# Reshaping a minibinder for a bacterial 3-keto-disaccharide hydrolase domain-containing protein

Target, a 3-keto-disaccharide hydrolase domain-containing protein: MEYRFTKEAGNCGILVHASTPRALYAMFPKSMEVQMEHENAGDFWCIQMDITTDNMISRRGPKEEWGVVEGKARRIKNLTEGSEHALGEWNTMVIECFQDKIKVWVNGDFVNYGYNAGETSGQIAIQAEGAEVAFKTLNLTPIFRLSE

Starting binder: GRTYTFDVELRLSAKGKKQVMLFFHISPISKGNDLLRIRLVVVDKDGEIDEAELEVEVSEDDDTNEVIKEMISRLKEELGLN

This is the structural model for those sequences.
């Protein structure tokens, strides 16, 4: 998919494996969020479901703080710190979900990979808070393996 | 399964709202036919939730771009969005 913030930056993301009932903050379904907030594209945010990544202490913080509910460390930083183009420019994001695995690219850069996801099926959602986001080339394609 | 493509620009605006969410769910019905469900959820500044949902059978002969475009347009109209 391709996306851009039309004016100011805001909180935006793709929720995968999203439940129907609302959960966190009485708004967000149980899901894994792939963040699109400017400068943080490709971060995982755990929403009442967890995931395992490499180097989780450096990317999530101390293990005793990890969690999937309010007040816990739910964010897992992406592998790059600047895969996005400048604010207002188009970015391309690819998210692959296969079995327990989630893999993410931004502008061709590999930015995140997790396994042992707490949920392996559900809805796909696009969310926006505080801003307008434009999307084009939104593709939903079945896959039978992860890309390399 | 098949690829669902939306090639026209979609604008999702939470201006004047707390949150806006657009949900997609695709489930197979038969060979070449899927059930496509789209749900639009708006949370206003006071935390009040308004939502609308459409569910459409999609065949191999349908243009997925036009189907999704029409569904989102109708959902936005139902909720008073543009």
């Amino acid at each position: 998919m391709e996306y851009r913030f039309t004016k100011e930056a805001g909180n935006c993301g793709i929720l995968v494996h999203a439940s129907t009932p609302r959960a966190l903050y009485a708004m967000f379904p149980k899901s894994m969020e792939v963040q699109m907030e400017h400068e943080n594209a490709g971060d995982f945010w755990c929403i009442q479901m967890d995931i395992t990544t490499d180097n989780m202490i450096s990317r999530r913080g101390p293990k005793e703080e990890w969690g999937v509910v309010e007040g816990k460390a739910r964010r897992i930083k992406n592998l790059t710190e600047g895969s996005e183009h400048a604010l207002g420019e188009w970015n391309t994001m690819v998210i692959e979900c296969f079995q327990d695995k989630i893999k993410v690219w931004v502008n061709g850069d590999f930015v995140n990979y997790g396994y042992n996801a707490g949920e392996t099926s559900g809805q796909i959602a696009i969310q926006a808070e505080g801003a307008e986001v434009a999307f084009k080339t939104l593709n939903l394609t079945p896959i039978f393996r992860l890309s390399e | 399964g098949r690829t669902y493509t939306f090639d026209v620009e979609l604008r999702l605006s939470a201006k004047g709202k707390k949150q806006v969410m657009l949900f997609f769910h695709i489930s197979p019905i038969s060979k070449g036919n899927d059930l496509l469900r789209i749900r639009l959820v708006v949370v206003d500044k006071d935390g009040e939730i308004d939502e609308a949902e459409l569910e459409v059978e999609v065949s191999e002969d349908d243009d997925t771009n036009e189907v999704i475009k029409e569904m989102i347009s109708r959902l936005k109209e139902e909720l008073g969005l543009n």

However plausible they seem, the structures and binding effects described here were computed, not measured.

## The paired strands and the target's M27 loop

Round 1 introduced D7K, K17L, Q19V and M71L into the binder, and the predicted verdict was weaker binding. V19 lay against target M27, F28 and E129 as Q19 had, while the other three positions made little or no contact. Binder A14 lost its backbone hydrogen bond to target A131, though no single replacement could be blamed. The starting design remained the reference, the best design so far, which each round built on and had to beat for its replacements to be kept.

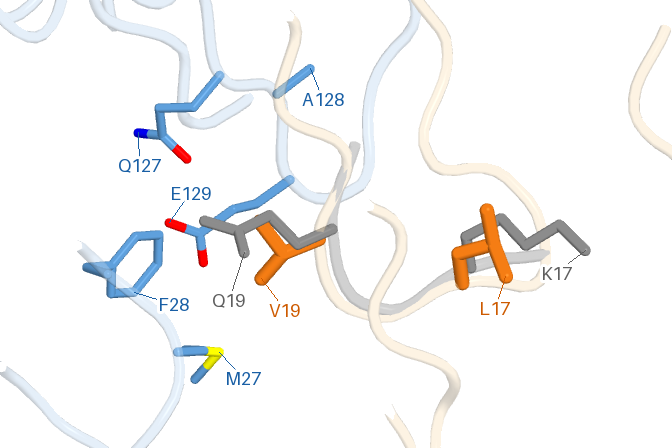
Q19V and K17L with target M27, F28 and E129, showing old side chains in gray, new ones in orange and target residues in blue. These views use one predicted model apiece and draw its polar contacts as dashes; the description keeps to bonds found in a majority of the models.

Given V43A in round 2, the model expected diminished binding. Alanine still reached target M27, but binder L12 and A14 lost contact with target A128. The smaller side chain may have supported the binder's sheet less well.

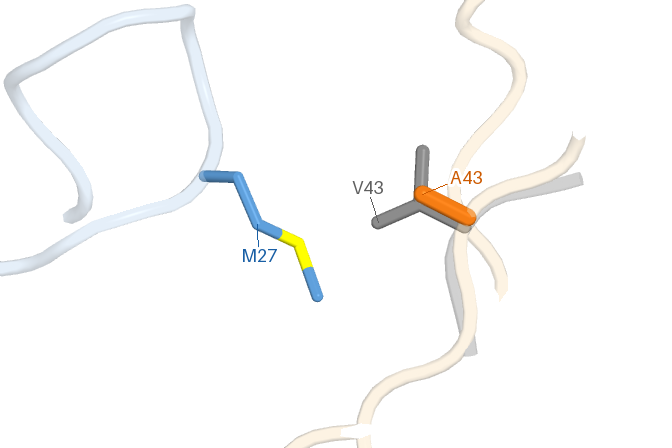
V43A beside target M27.

When G1F, L10N, L22W and F24M were modeled in round 3, the complex was greatly destabilized. Binder positions 10, 22 and 24 kept their backbone hydrogen bonds to target F135, I126 and I124, and F1 settled against target P142. The contacts did not explain the loss.

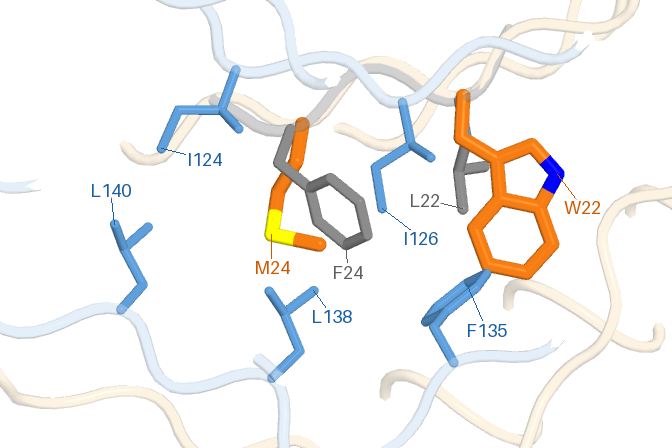
F24M and L22W with target I124, I126, F135, L138 and L140.

Predicted binding with F6A, L12V, A14D and V43P worsened sharply in round 4. Binder position 12 left target I126, Q127 and A128 for E129, G130 and A131, D14 had no stable partner, and A6 lost the packing against target L138. Binder V8 took over L10's backbone bond to target F135, suggesting that the strand pairing had slipped. Proline, which lacks a backbone NH, may also have disturbed the strand at position 43.

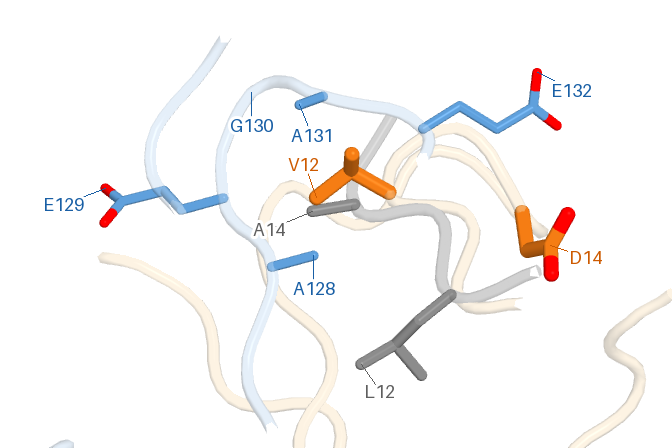
L12V and A14D with target A128 through E132, the old binder laid onto the new pose.

For F24R alone in round 5, the computed verdict was much weaker binding. Arginine kept the backbone bond to target I124, while binder A14 lost its bond to target A131. Strand pairing uses main-chain atoms, so it can survive an unsuitable side chain. The likely cost here was placing a charge among hydrophobic residues.

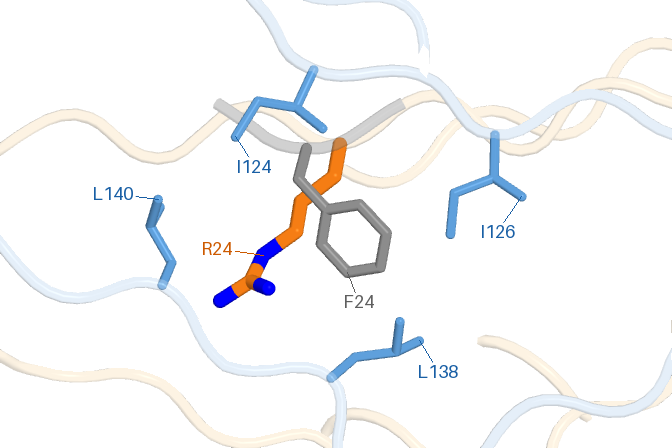
F24R with target I124, I126, L138 and L140.

Given E9Q, K15R, L22A and F23M in round 6, the model expected greatly diminished binding. Q9 gave up contact with target W90 and A134, R15 did not keep the salt bridge to target E8, and M23 no longer reached target Q123. A22 preserved its backbone bond to target I126 but offered less hydrophobic bulk. Any of these changes could have contributed.

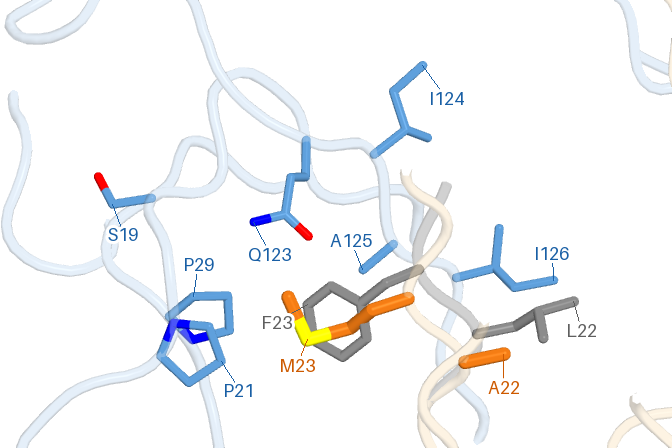
F23M and L22A with target P29, Q123, A125 and I126.

When E9K, L12Q, F24Y and E51M were modeled in round 7, the complex was severely destabilized, and the binder could not be placed reliably. In the reference, L12 had rested against target I126, Q127 and A128, and E51 had paired with target R22. Adding polarity at hydrophobic positions while altering two charges plausibly undermined the fit.

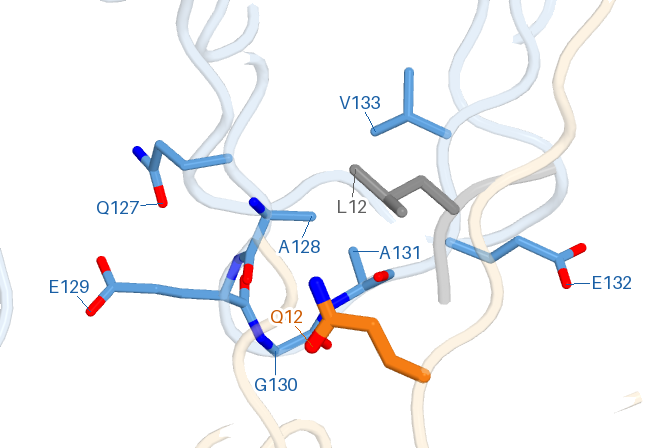
L12Q with target Q127 through V133, the variant laid onto the reference's pose.

## The binder's loop at positions 14 to 17 and the surrounding strands

Predicted binding with K15T held about level in round 8, so the reference was unchanged. Threonine lost the salt bridge to target E8 and only grazed target A131 and E132. That bridge apparently added little, as is common for charge pairs exposed to water.

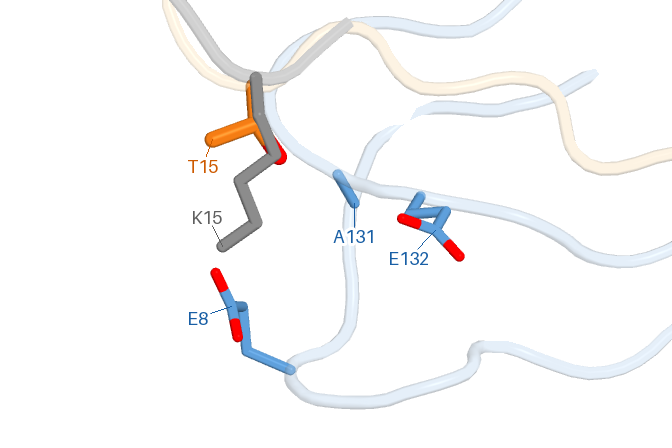
K15T with target E8, A131 and E132.

Round 9 combined R2D, T5V, K15G and L22A, and the predicted verdict was far weaker binding. V5 touched target N139 but could not hydrogen-bond to it as threonine had, and binder A14 came away from target A128, E129 and A131. A22 again kept its backbone bond. L22A had now appeared in two large losses, which made it suspect without isolating it.

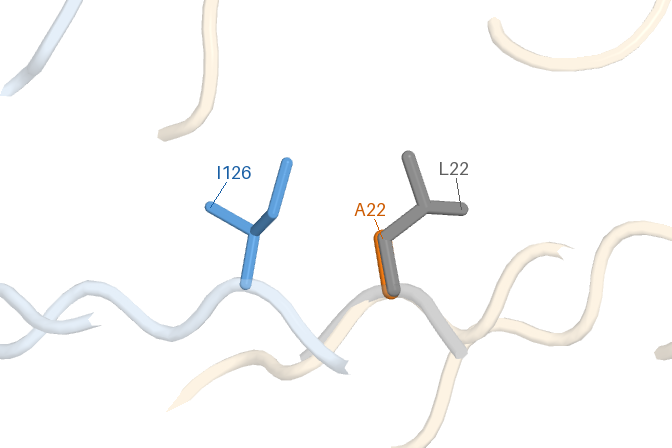
L22A beside target I126.

Given Y4H, L12Q, V20F and M21R in round 10, the model expected much poorer binding and found no dependable placement. Binder Y4, L12 and V20 had all paired with target strands, and M21 had nestled against target L15, P29 and Q127. With no trustworthy new contacts, the cause stayed unresolved.

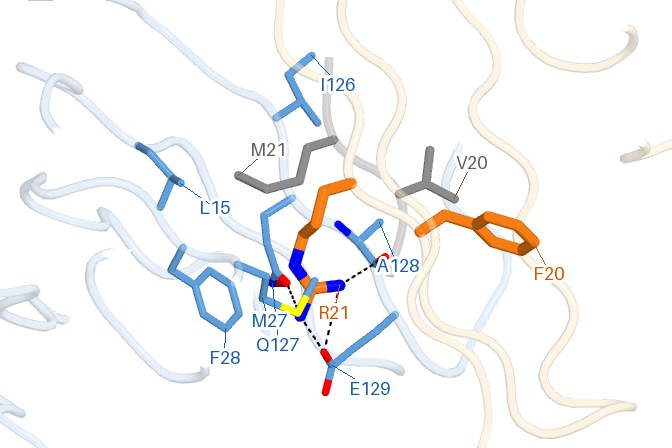
M21R and V20F with target L15, M27, F28, Q127 and A128.

When A14V, Q19E, R39Q and E51A were modeled in round 11, the complex was destabilized. E19 gained a hydrogen bond to target Q127 but brought its negative charge close to target E129. V14 lacked the backbone bond to target A131, and target R22 lost both its salt bridge to binder E51 and its contact with binder I49. Together these costs probably outweighed the new bond.

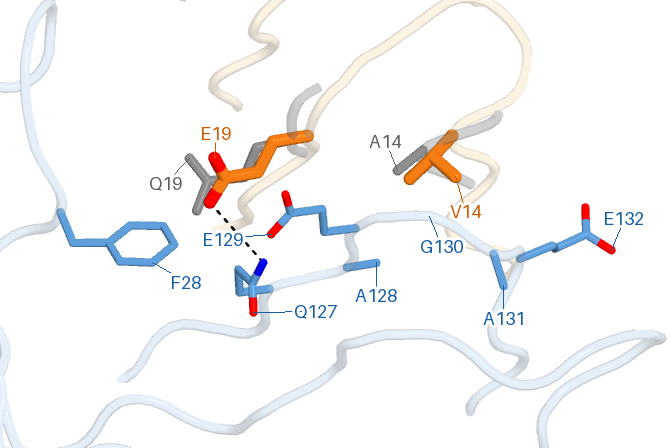
A14V and Q19E with target F28, Q127, E129 and A131.

Predicted binding with F6L, L10V, Q19V and D61S improved in round 12, and all four entered the reference. L6 and V10 kept their backbone bonds, and both now leaned against target F135. V19 retained the same target neighbors, and S61 made no lasting contact. Better hydrophobic packing around target F135 was a reasonable explanation, though no replacement was tested alone. Q19V had also been part of the loss in round 1, showing how little a combined result says about one member.

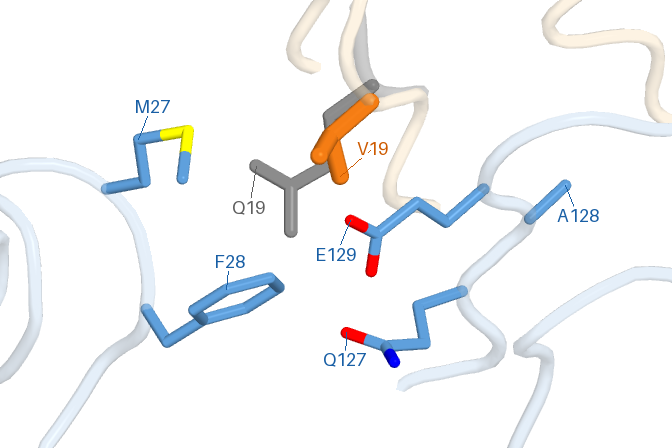
Q19V with target M27, F28, Q127 and E129.

## Target Q127 and the charged side chains

For M21Q in round 13, the computed verdict was improved binding, and this variant became the reference. Methionine had simply rested against target F28 and Q127. Glutamine kept the contact with target Q127 and formed hydrogen bonds to it and to the backbone of target M27. Similar in length to methionine but tipped with an amide, it probably satisfied polar groups that methionine could not.

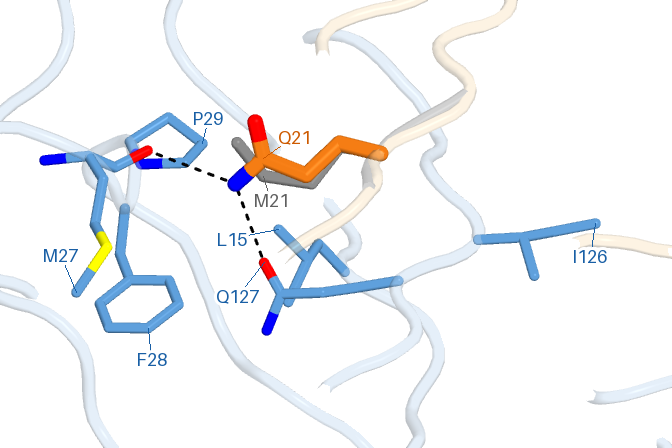
M21Q with target M27, F28, P29 and Q127.

Given E9R, K18R, R39Y and E51K in round 14, the model expected greatly diminished binding. In the reference, binder E9 and E51 formed salt bridges with target R4 and R22. Reversing their charges removed both bridges and set R9 near the positive target R4, a likely penalty. R18 also left target M27, and Y39 lost a hydrogen bond to target Q123.

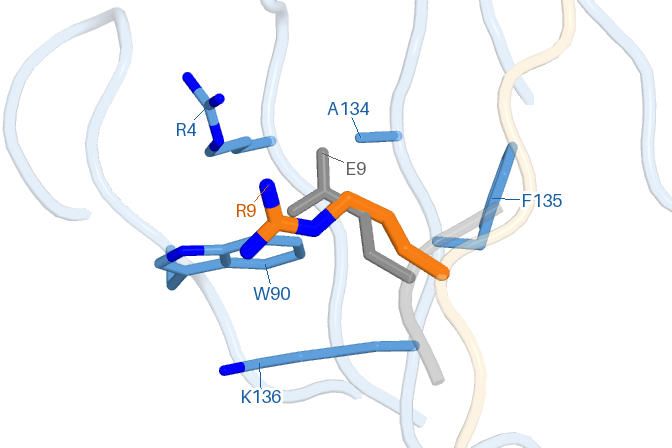
E9R with target R4, W90 and A134.

When I49V was modeled in round 15, the complex was essentially unaffected, and the reference kept I49. Valine still lay against target R22, so isoleucine's extra carbon seemed dispensable.

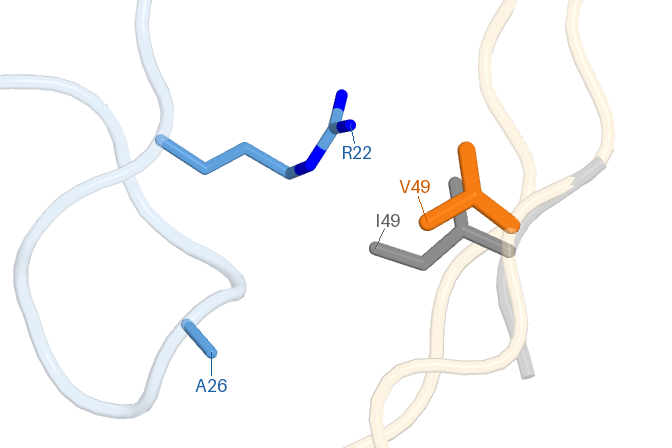
I49V with target R22 and A26.

## The target's F135 strand and the binder's sheet

Predicted binding with Y4F, V8I, R11F and L12F fell steeply in round 16. F11 still touched target T6 and A134 but lost the salt bridge to target E132. F4, I8 and F12 kept their predecessors' contacts, while binder V10 and F24 lost packing against target F135 and L138, respectively. The missing charge pair or the extra bulk at position 12 may have been responsible.

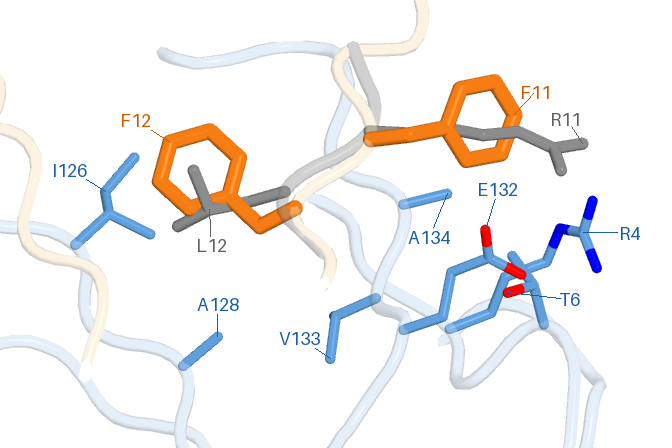
L12F and R11F with target T6, I126, A128, E132 and A134.

Round 17 brought V10T, S13D, K15T and R39T, and the predicted verdict was stronger binding, so all four joined the reference. T10, branched like valine, preserved both the backbone bond and the packing with target F135, which binder L12 now also reached. T15 and T39 removed positive charges near target K7 and R22, at the price of a salt bridge to target E8 and a hydrogen bond to target Q123. Reduced repulsion may have helped, but D13 added a like charge beside target E132, so the contacts explained the gain only partly.

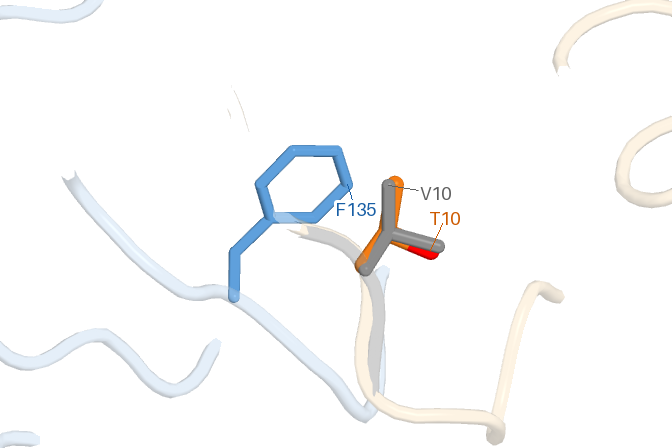
V10T beside target F135.

Given L54F in round 18, the model expected far weaker binding, and the reference kept L54. Neither side chain had a lasting target contact, yet binder A14 lost touch with target G130 and binder V19 with target Q127. The larger ring may have disturbed the binder's own packing and affected the interface indirectly.

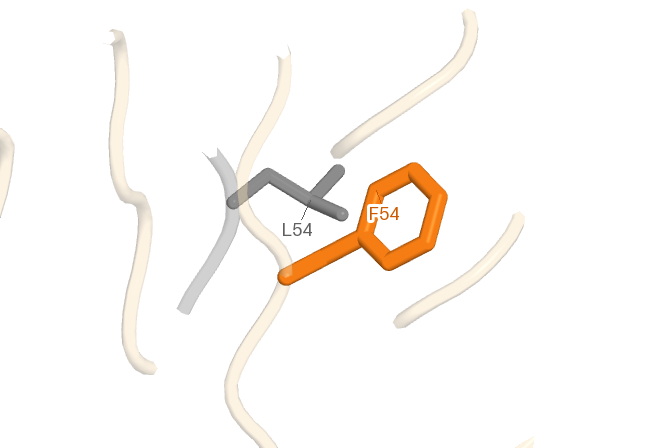
L54F in the binder, with no target residue close enough to be drawn.

## The whole interface

The best design came from round 17 and was predicted to bind far better than the start. It carried F6L, L10T, S13D, K15T, Q19V, M21Q, R39T and D61S.

Final binder: GRTYTLDVETRLDATGKKVVQLFFHISPISKGNDLLRITLVVVDKDGEIDEAELEVEVSESDDTNEVIKEMISRLKEELGLN

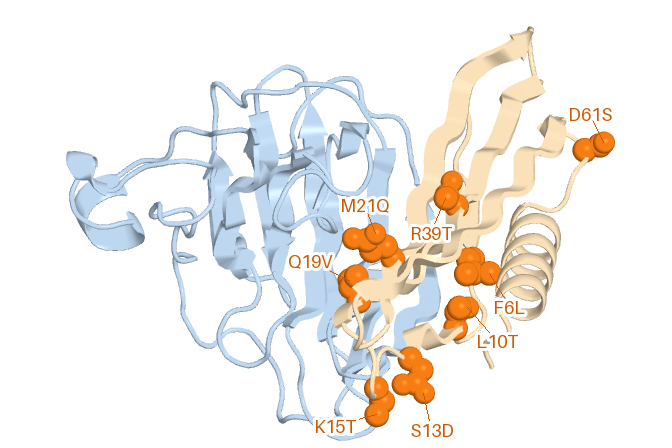
The final complex, with the target in pale blue, the binder in pale orange and side chains that differ from the start as orange spheres.

The predictions favored a binder that paired backbones with two stretches of the target. Binder positions 4, 6, 10, 12 and 14 ran along target A131 to L140, and positions 20, 22 and 24 along target I124 to A128. On that framework they favored leucine at 6, 12 and 22, phenylalanine at 23 and 24, alanine at 14 and a small branched side chain at 10, although only position 24 was tested alone. Near target M27 and Q127, they favored a hydrogen-bonding glutamine at binder position 21 and valine over alanine at 43. The best design also kept binder E9, R11 and E51 opposite the complementary charges of target R4, E132 and R22, while binder positions 15 and 49 tolerated smaller side chains.

The predictions argued against arginine at binder position 24 and a bulky ring at 54. Less directly, because these replacements came in groups, they also disfavored replacing L12 or L22, putting proline at 43 and reversing the charges at 9 and 51.